# Design review: a nanobody against EngB

## The starting design and how it sat

The target was the probable GTP-binding protein EngB from Bacteroides thetaiotaomicron, and the binder was a 118-residue nanobody. All structures and binding outcomes here were computed rather than measured.

Target sequence: MEITSAEFVISNTDVKKCPTGVFPEYAFIGRSNVGKSSLINMLTARKGLAMTSATPGKTMLINHFLINQSWYLVDLPGYGYARRGQKGKDQIRTIIEDYILEREQMTNLFVLIDSRLEPQKIDLEFMEWLGENGIPFSIIFTKADKLKGGRLKMNINNYLRELSKEWEELPPYFISSSENRTGRTEILDYIENISKEVYKNK

Starting nanobody: QVQLVESGGGLVQPGGSLRLSCAASGFTIRRFIMIWVRQAPGKGPEWIAYIWKIYTIYRDDSTKGRFTISRDNAKNTLYLQMTSLKPEDTALYYCARGRSSPDSIAYRGPGTQVTVSS

Computed backbone of the complex, before any changes:
């Protein structure tokens, strides 16, 4: 897929206030500081389209971007932000869960995982919750350029082995780097293929 | 406890129609990938169609245009409307709840037999 346009549409905290219409939506989520904003800017080839999480109050927002006048890229709040109190964590969880469960246009969810880290319990528990609720998802391993190829392969293999303990069929996964645009074509082609299936059956 | 119970199968002549129902209990079908699958004797399972959120996807070219998947969220019931039935459509038909994709089954019903013969 080539990106011909990418536009910010709206920010909100309430799934009921998301854009009206029937464009398919592809949502992106992960722990705070996983590199989500950088990935979005890399995918869209637009510097500064997605803002960093350093802006107070912005970390609790559902952001819609209209891509190619035909689908939404949705930037969800990060889960597991360590610097928030329990009340703030509960509010973010509610925003995330309400979007995922109630947003009728969501086609797929991309869960971002930092490729440098060992499997984290919070990420594994989030994916378990997705499976229990029948939510289709894919994994994007981020920051792949920060590891030498052998270490990268070992980290990915260890992660997938941990998932296979609870998952008979592993979700699709992608390896990405915003620094050198690794994975951009693969992720955008995946979105295009799902969108073609969705539109063909309408 | 999750339950899926199919009904509406039976013997029908070629060219006939049937409407299969799948009554769900223990969960709300609106929130899940809901699937119709069939399996003929000596064959592997064939994915007919699924519904998730606003999306309806037909996966079996041989039934596309003849079979229609739908649901009634108020009745918590999934449907398969079958028309222009052929002897090749003879199979056990069952509904299923997906797990993380329409290709992964978490729960299924016992199924309802459809037999198409003259």
């Amino acid at each position: 897929m080539e990106i011909t346009s990418a536009e910010f549409v709206i920010s909100n905290t309430d799934v009921k206030k998301c854009p009206t219409g029937v464009f398919p939506e592809y949502a992106f989520i992960g722990r705070s500081n996983v590199g989500k904003s950088s990935l979005i800017n890399m995918l869209t080839a637009r510097k500064g389209l997605a803002m960093t999480s350093a802006t107070p109050g912005k970390t609790m927002l559902i952001n819609h971007f209209l891509i190619n006048q035909s689908w939404y890229l949705v930037d969800l709040p990060g889960y597991g932000y360590a610097r928030r109190g329990q009340k703030g964590k509960d509010q973010i969880r509610t925003i995330i869960e309400d979007y995922i469960l109630e947003r009728e246009q969501m086609t797929n969810l991309f869960v971002l995982i930092d490729s440098r880290l060992e499997p984290q319990k919070i990420d594994l528990e989030f994916m378990e919750w997705l499976g229990e609720n029948g939510i289709p998802f894919s994994i994007i391993f981020t920051k792949a350029d920060k590891l030498k190829g052998g270490r990268l392969k070992m980290n990915i293999n260890n992660y997938l082995r941990e998932l296979s303990k609870e998952w008979e069929e592993l979700p699709p996964y992608f390896i990405s780097s915003s620094e050198n645009r690794t994975g951009r074509t693969e992720i955008l082609d995946y979105i295009e293929n799902i969108s073609k299936e969705v539109y063909k059956n309408k | 406890q999750v339950q899926l119970v199919e009904s509406g199968g039976g013997l029908v002549q070629p060219g006939g129609s049937l409407r299969l129902s799948c009554a769900a209990s223990g969960f709300t079908i609106r929130r899940f990938i809901m699937i119709w699958v069939r399996q003929a004797p000596g064959k592997g399972p064939e994915w007919i169609a699924y519904i998730w959120k606003i999306y309806t996807i037909y996966r079996d070219d041989s039934t596309k245009g003849r079979f229609t998947i739908s649901r009634d969220n108020a009745k918590n019931t999934l449907y398969l409307q079958m028309t222009s039935l052929k002897p090749e459509d003879t199979a056990l038909y069952y509904c299923a709840r997906g797990r993380s994709s329409p290709d992964s089954i978490a729960y299924r019903g016992p199924g309802t037999q459809v037999t198409v013969s003259s």

Numbering is sequential along each chain, with no antibody scheme. Target residues are labelled as such, and all others belong to the nanobody.

In CDR1, R30 and R31 formed salt bridges with target E104 and E102, respectively, while F32 and I33 lay along target N133, G134 and P136. In CDR2, W52 rested among target M106, T107, I135 and P136, and residues 53 to 55 gripped the stretch around target E104. Residues 57 to 59 reached the target's C-terminal end. In CDR3, R99 lay against target W167, and S104 hydrogen-bonded to target E169.

Each round mutated the best design so far, called the reference.

## CDR2 and its flanking loops

In round 1, the binding prediction for I54K/Y55S was far weaker than for the starting design. I54 had packed against target E104 and Q105, and Y55 against target Q105, T107 and V198. The mutant could not be placed reliably. Losing neighbouring nonpolar surfaces is a plausible cause, though neither mutation was isolated.

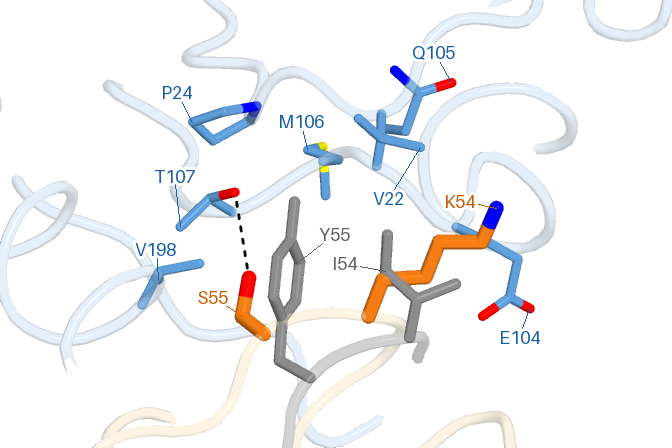
I54K/Y55S near target E104, Q105 and V198, with old side chains in gray, new ones in orange and target residues in blue. Dashes in these pictures mark polar contacts in a single prediction; the description keeps to bonds found in a majority of the models.

When K53R/Y55F was introduced in round 2, the modelled complex was tighter, and it became the reference. R53 kept the lysine's hydrogen bonds to the backbone of target I100 and R103 and added target L101, as suits a guanidinium group that can span several carbonyls. F55 gave up a hydrogen bond to the target Q105 backbone and packed against target P24, Q105 and V198. Either change could have supplied the gain.

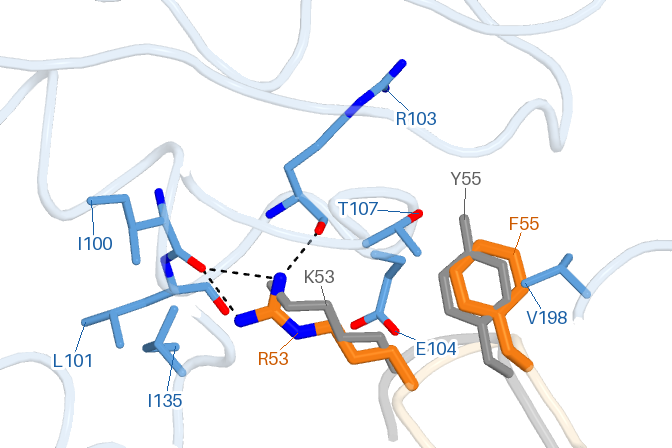
K53R/Y55F with target I100, L101, R103 and V198.

Relative to the reference, R30S/I57V/S100G in round 3 seemed to strongly disfavor the computed complex. S30 lost the salt bridge to target E104, and the shorter V57 no longer reached target N201. S100 had paired backbone to backbone with target F137, whereas the more flexible glycine only grazed that area. Every CDR lost something, so the cause was not separable.

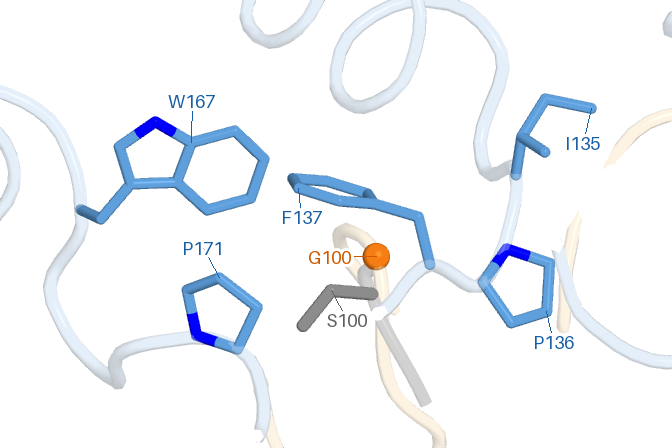
S100G beside target P136, F137 and W167.

For W52Y/R53K/I57V in round 4, the prediction was weakened binding. Y52 still touched target P136 but lacked the tryptophan's hydrogen bond to the target M106 backbone. K53 dropped the bond to target L101, and V57 again fell short of target N201. Each smaller side chain gave up a contact, and those losses may have added up.

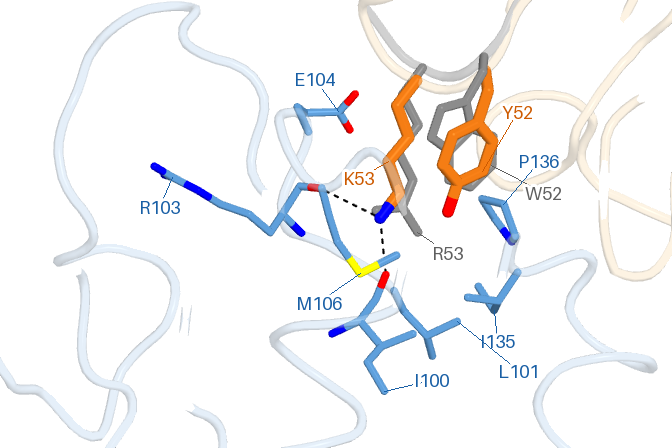
W52Y/R53K among target L101, R103, M106 and P136.

With I54R/I57V in round 5, the modelled complex was weaker. I54 had covered target V22, E104 and Q105, but arginine retained only target Q105. V57 touched only target E197. Thinner packing in both places probably contributed, and every design carrying I57V had so far fared worse.

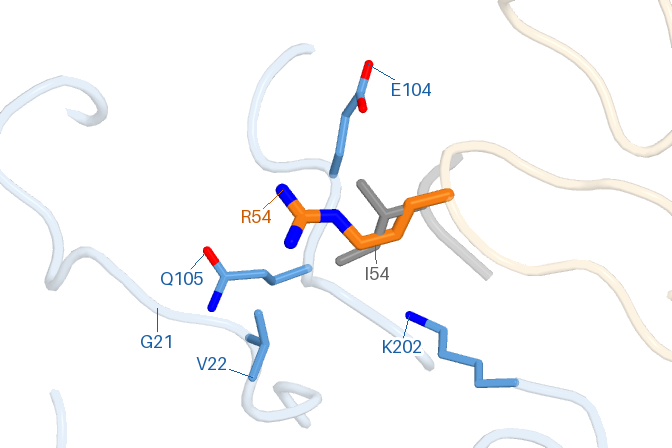
I54R next to target V22, E104 and Q105.

## CDR3 at target F137, and the CDR2 edge

In round 6, G98A/S100F was predicted to favor complex formation, and both mutations were carried forward. F100 kept the backbone pairing with target F137 and laid its ring against target F137, W167, E169, L170, P171 and P172, a largely nonpolar patch that serine was too small to cover. R99 also gained a salt bridge to target E168. The ring is the likelier cause, since A98 made no persistent contact, but alanine may have steadied the loop.

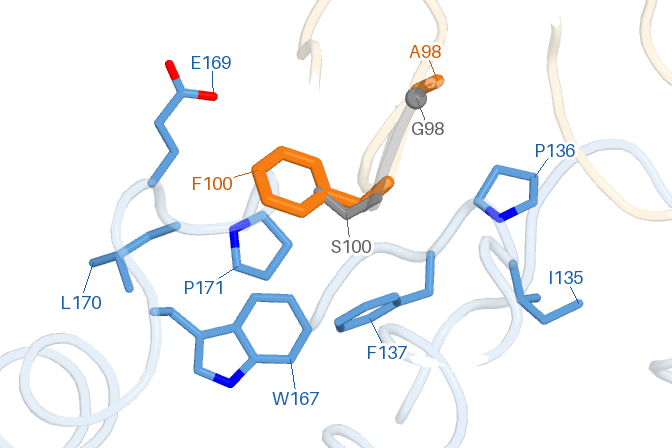
G98A/S100F with target F137, W167, L170 and P171.

For T56H/Y58S in round 7, computed binding was essentially unchanged, and the reference stayed. Residue 56 only brushed target N201 in either form. Residue 58 bonded to that asparagine through its own backbone, which serine could do equally well. The salt bridges from R30 and R31 disappeared without evident net cost, perhaps offset by new R31 hydrogen bonds to target E132 and N133.

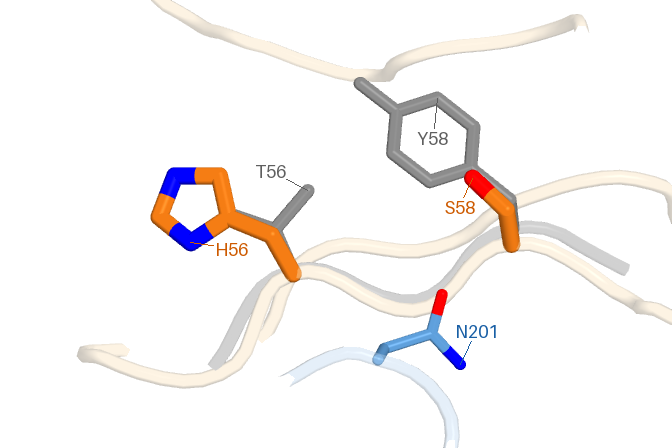
T56H/Y58S beside target N201.

When R53W/F100W was introduced in round 8, the predicted complex was far weaker. W53 bonded to the target M106 backbone but lost the arginine's bonds to target I100, L101 and R103. Salt bridges to target E102 and E168 went too. W100 covered the same patch as phenylalanine and added hydrogen bonds, so suspicion fell mainly on position 53.

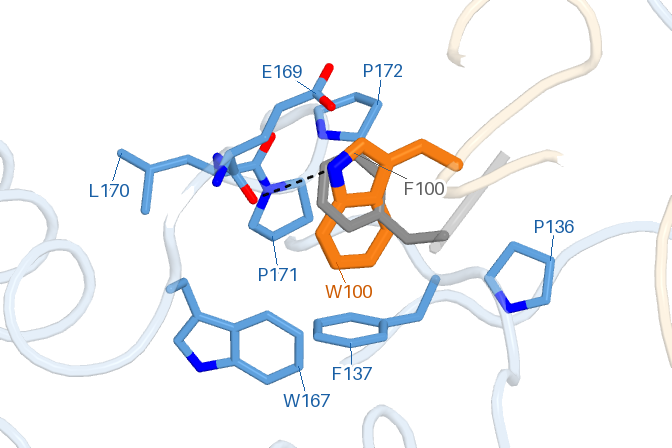
F100W against target F137, W167, E169 and L170.

Relative to the reference, I54L/T56I/F100S in round 9 seemed to strongly disfavor the modelled complex. S100 kept the backbone pairing but no longer covered target E169 through P172. L54 lost target V22 and Q105. New backbone bonds from L54 and I56 to the target's C-terminal end apparently could not replace that packing.

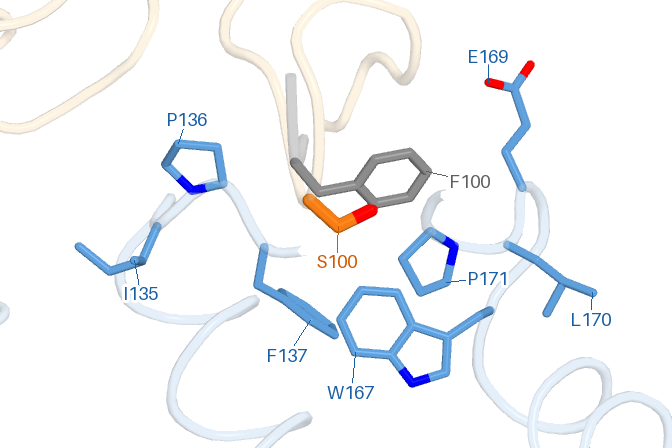
F100S with target F137, W167, L170 and P171.

## CDR1 and the aromatic contacts

For F32Y/Y58N in round 10, predicted binding was probably weakened. Y32 kept the packing against target N133 and G134 and added a hydrogen bond to the target N133 backbone. N58 preserved the backbone bond to target N201. These contacts do not explain a loss.

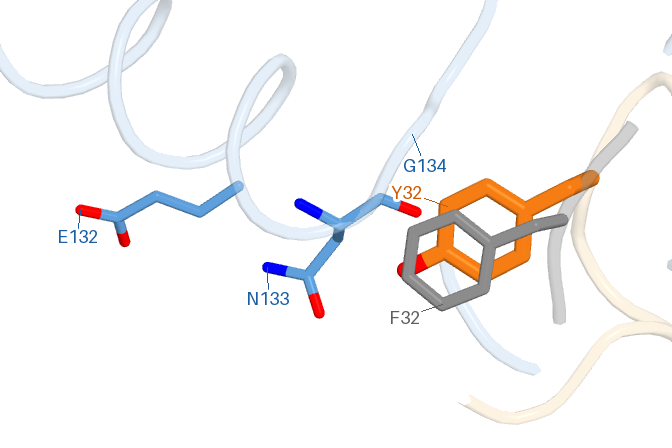
F32Y alongside target E132, N133 and G134.

With W52Y/F100Y in round 11, the computed complex was about as tight as the reference, which was retained. Y52 again lost the bond to target M106, while Y100 held the whole patch and bonded to the target L170 backbone. Both aromatic swaps looked tolerable, although opposing effects could have cancelled. That made R53K and I57V the likelier sources of the loss in round 4.

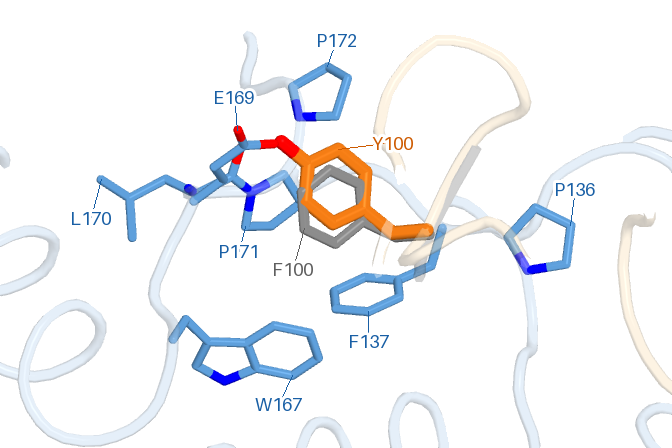
F100Y among target F137, W167, L170 and P172.

In round 12, R30Y/R31F was predicted to strongly disfavor complex formation. The arginines had paired with target E102 and E104, and no dependable placement emerged without them. Round 7 had shown that those particular bridges could lapse, so the trouble may have been replacing both positive charges with bulky rings beside an acidic surface.

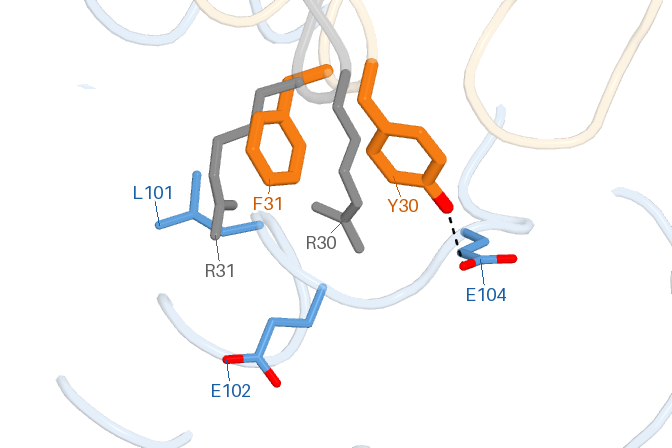
R30Y/R31F near target L101, E102 and E104.

## CDR2 from target E104 to the C-terminal helix

For R53K/I54G in round 13, the prediction was greatly weakened binding. K53 again missed target L101. G54 made backbone hydrogen bonds with target E104 but had no side chain to cover target V22 and Q105, and it may also have loosened the loop.

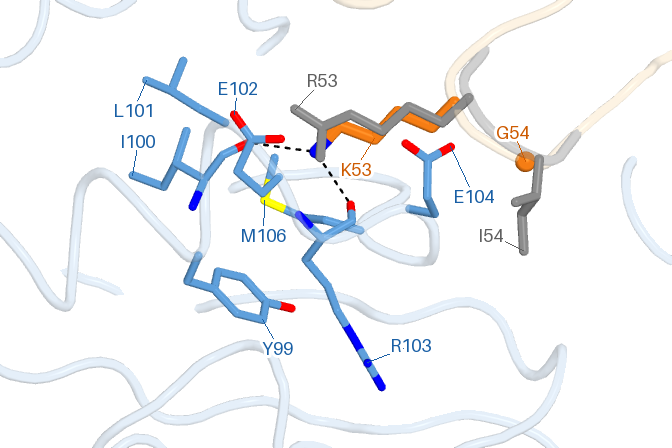
R53K/I54G with target I100, L101, R103 and E104.

When I54S/T56S/I57T was introduced in round 14, the modelled complex was much weaker. S54 scarcely met target E104, T57 retained only target E197, and the neighbouring F55 came away from target P24 and Q105. S56 gained a backbone bond to target N201, but small polar residues seemed poor substitutes for the isoleucines.

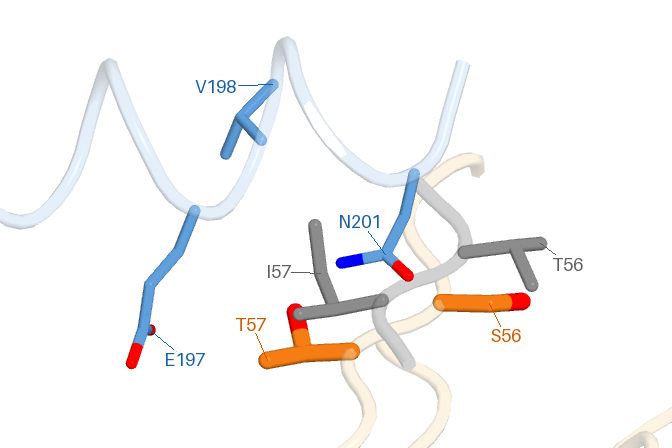
T56S/I57T beside target E197, V198 and N201.

Relative to the reference, T56P/I57Y/S101N in round 15 seemed to slightly favor the computed complex, and this design became the new reference. Y57 kept target E197 and V198 and extended to target T107 and I194. Nearby, framework W47 and the Y58 backbone engaged target E197, while CDR1 lost its bridges to target E102. P56 and N101 made only glancing contact. The broader tyrosine packing is a reasonable explanation, though proline may have helped shape CDR2.

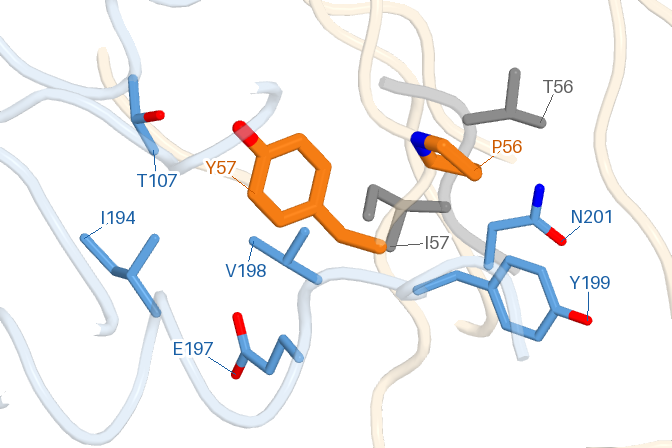
T56P/I57Y against target T107, I194, E197 and V198.

For Y57D/S104T in round 16, computed binding was sharply weakened. D57 surrendered most of the ring's packing and put a negative charge next to target E197, which also lost its contacts with W47 and Y58. T104 merely added packing against target E169, so repulsion and lost coverage at position 57 were the probable causes.

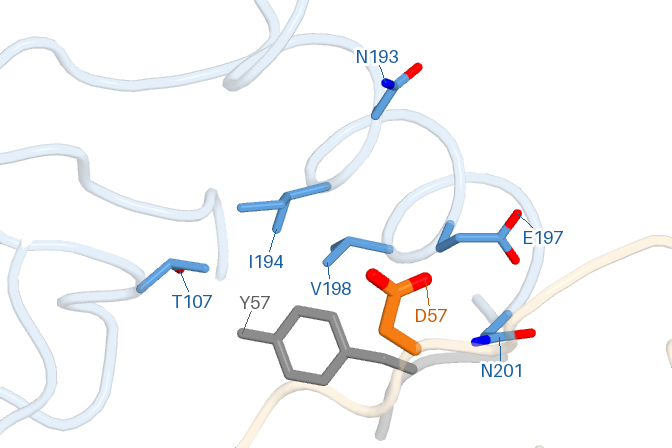
Y57D near target I194, E197 and V198.

## Around target P136 and the interface rim

With R31K/W52Y/Y58N in round 17, the predicted complex was about as tight as before, and the reference stood. R31 had become peripheral, and lysine preserved its charge. Y52 kept target P136 while losing target T107, and N58 maintained the backbone pairing with target E197. Each replacement appeared to preserve its position's main role.

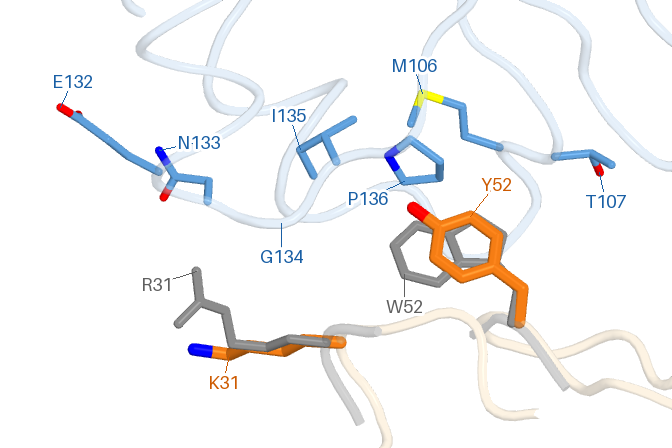
R31K/W52Y with target T107, N133, G134 and P136.

In round 18, P56I/F100W seemed to leave modelled complex formation unaffected and was not adopted. I56 stayed at the margin, as proline had. W100 covered the nonpolar patch and bonded to the backbone of target E169 and L170, while R30 lost its salt bridge and packing on target E197 thinned. Tolerance of tryptophan here pointed to R53W as the main liability in round 8.

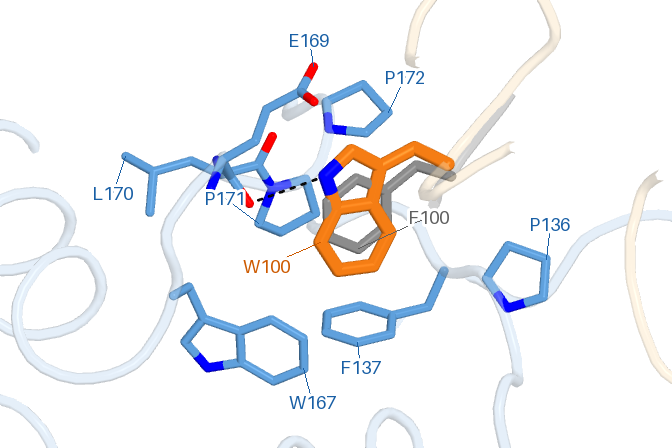
F100W among target F137, W167, E169 and L170.

## The resulting interface

The best design was the one from round 15, carrying K53R/Y55F/T56P/I57Y/G98A/S100F/S101N. It was predicted to bind far better than the start, and its interface was modelled with confidence.

Final nanobody: QVQLVESGGGLVQPGGSLRLSCAASGFTIRRFIMIWVRQAPGKGPEWIAYIWRIFPYYRDDSTKGRFTISRDNAKNTLYLQMTSLKPEDTALYYCARARFNPDSIAYRGPGTQVTVSS

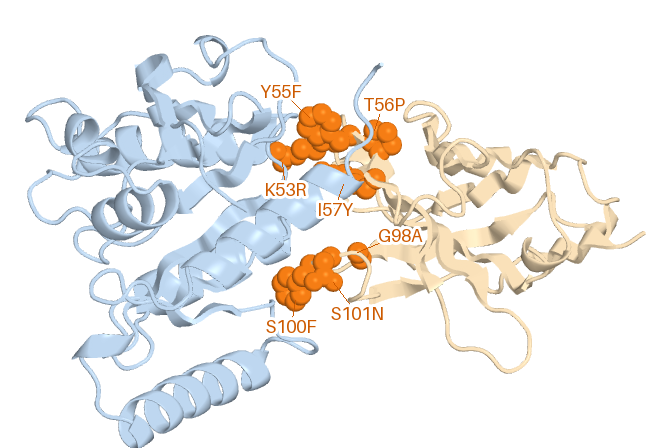
The whole final complex, with the target pale blue, the nanobody pale orange and side chains that differ from the start as orange spheres.

Because mutations always came in groups, the preferences at single positions are inferences. The predictions favored an aromatic ring at position 100, covering target F137, W167 and L170 through P172. Phenylalanine sufficed, and the extra hydrogen bonds of tyrosine or tryptophan brought no evident gain.

In CDR2, they favored arginine at 53 for the target backbone around I100 to R103, isoleucine at 54 against target E104 and Q105, and phenylalanine at 55 between target P24 and V198. Position 57 suited a large, uncharged side chain along the target's C-terminal helix, with tyrosine in the best design. Position 52 accepted tryptophan or tyrosine over target P136, while positions 56 and 58 appeared more permissive.

The predictions argued against stripping positive charge from positions 30 and 31, putting tryptophan at 53, placing an acid beside target E197, or shrinking the side chains at 54, 55, 57 and 100. Every design that replaced I54 fared worse, and new backbone hydrogen bonds repeatedly failed to make up for lost nonpolar packing.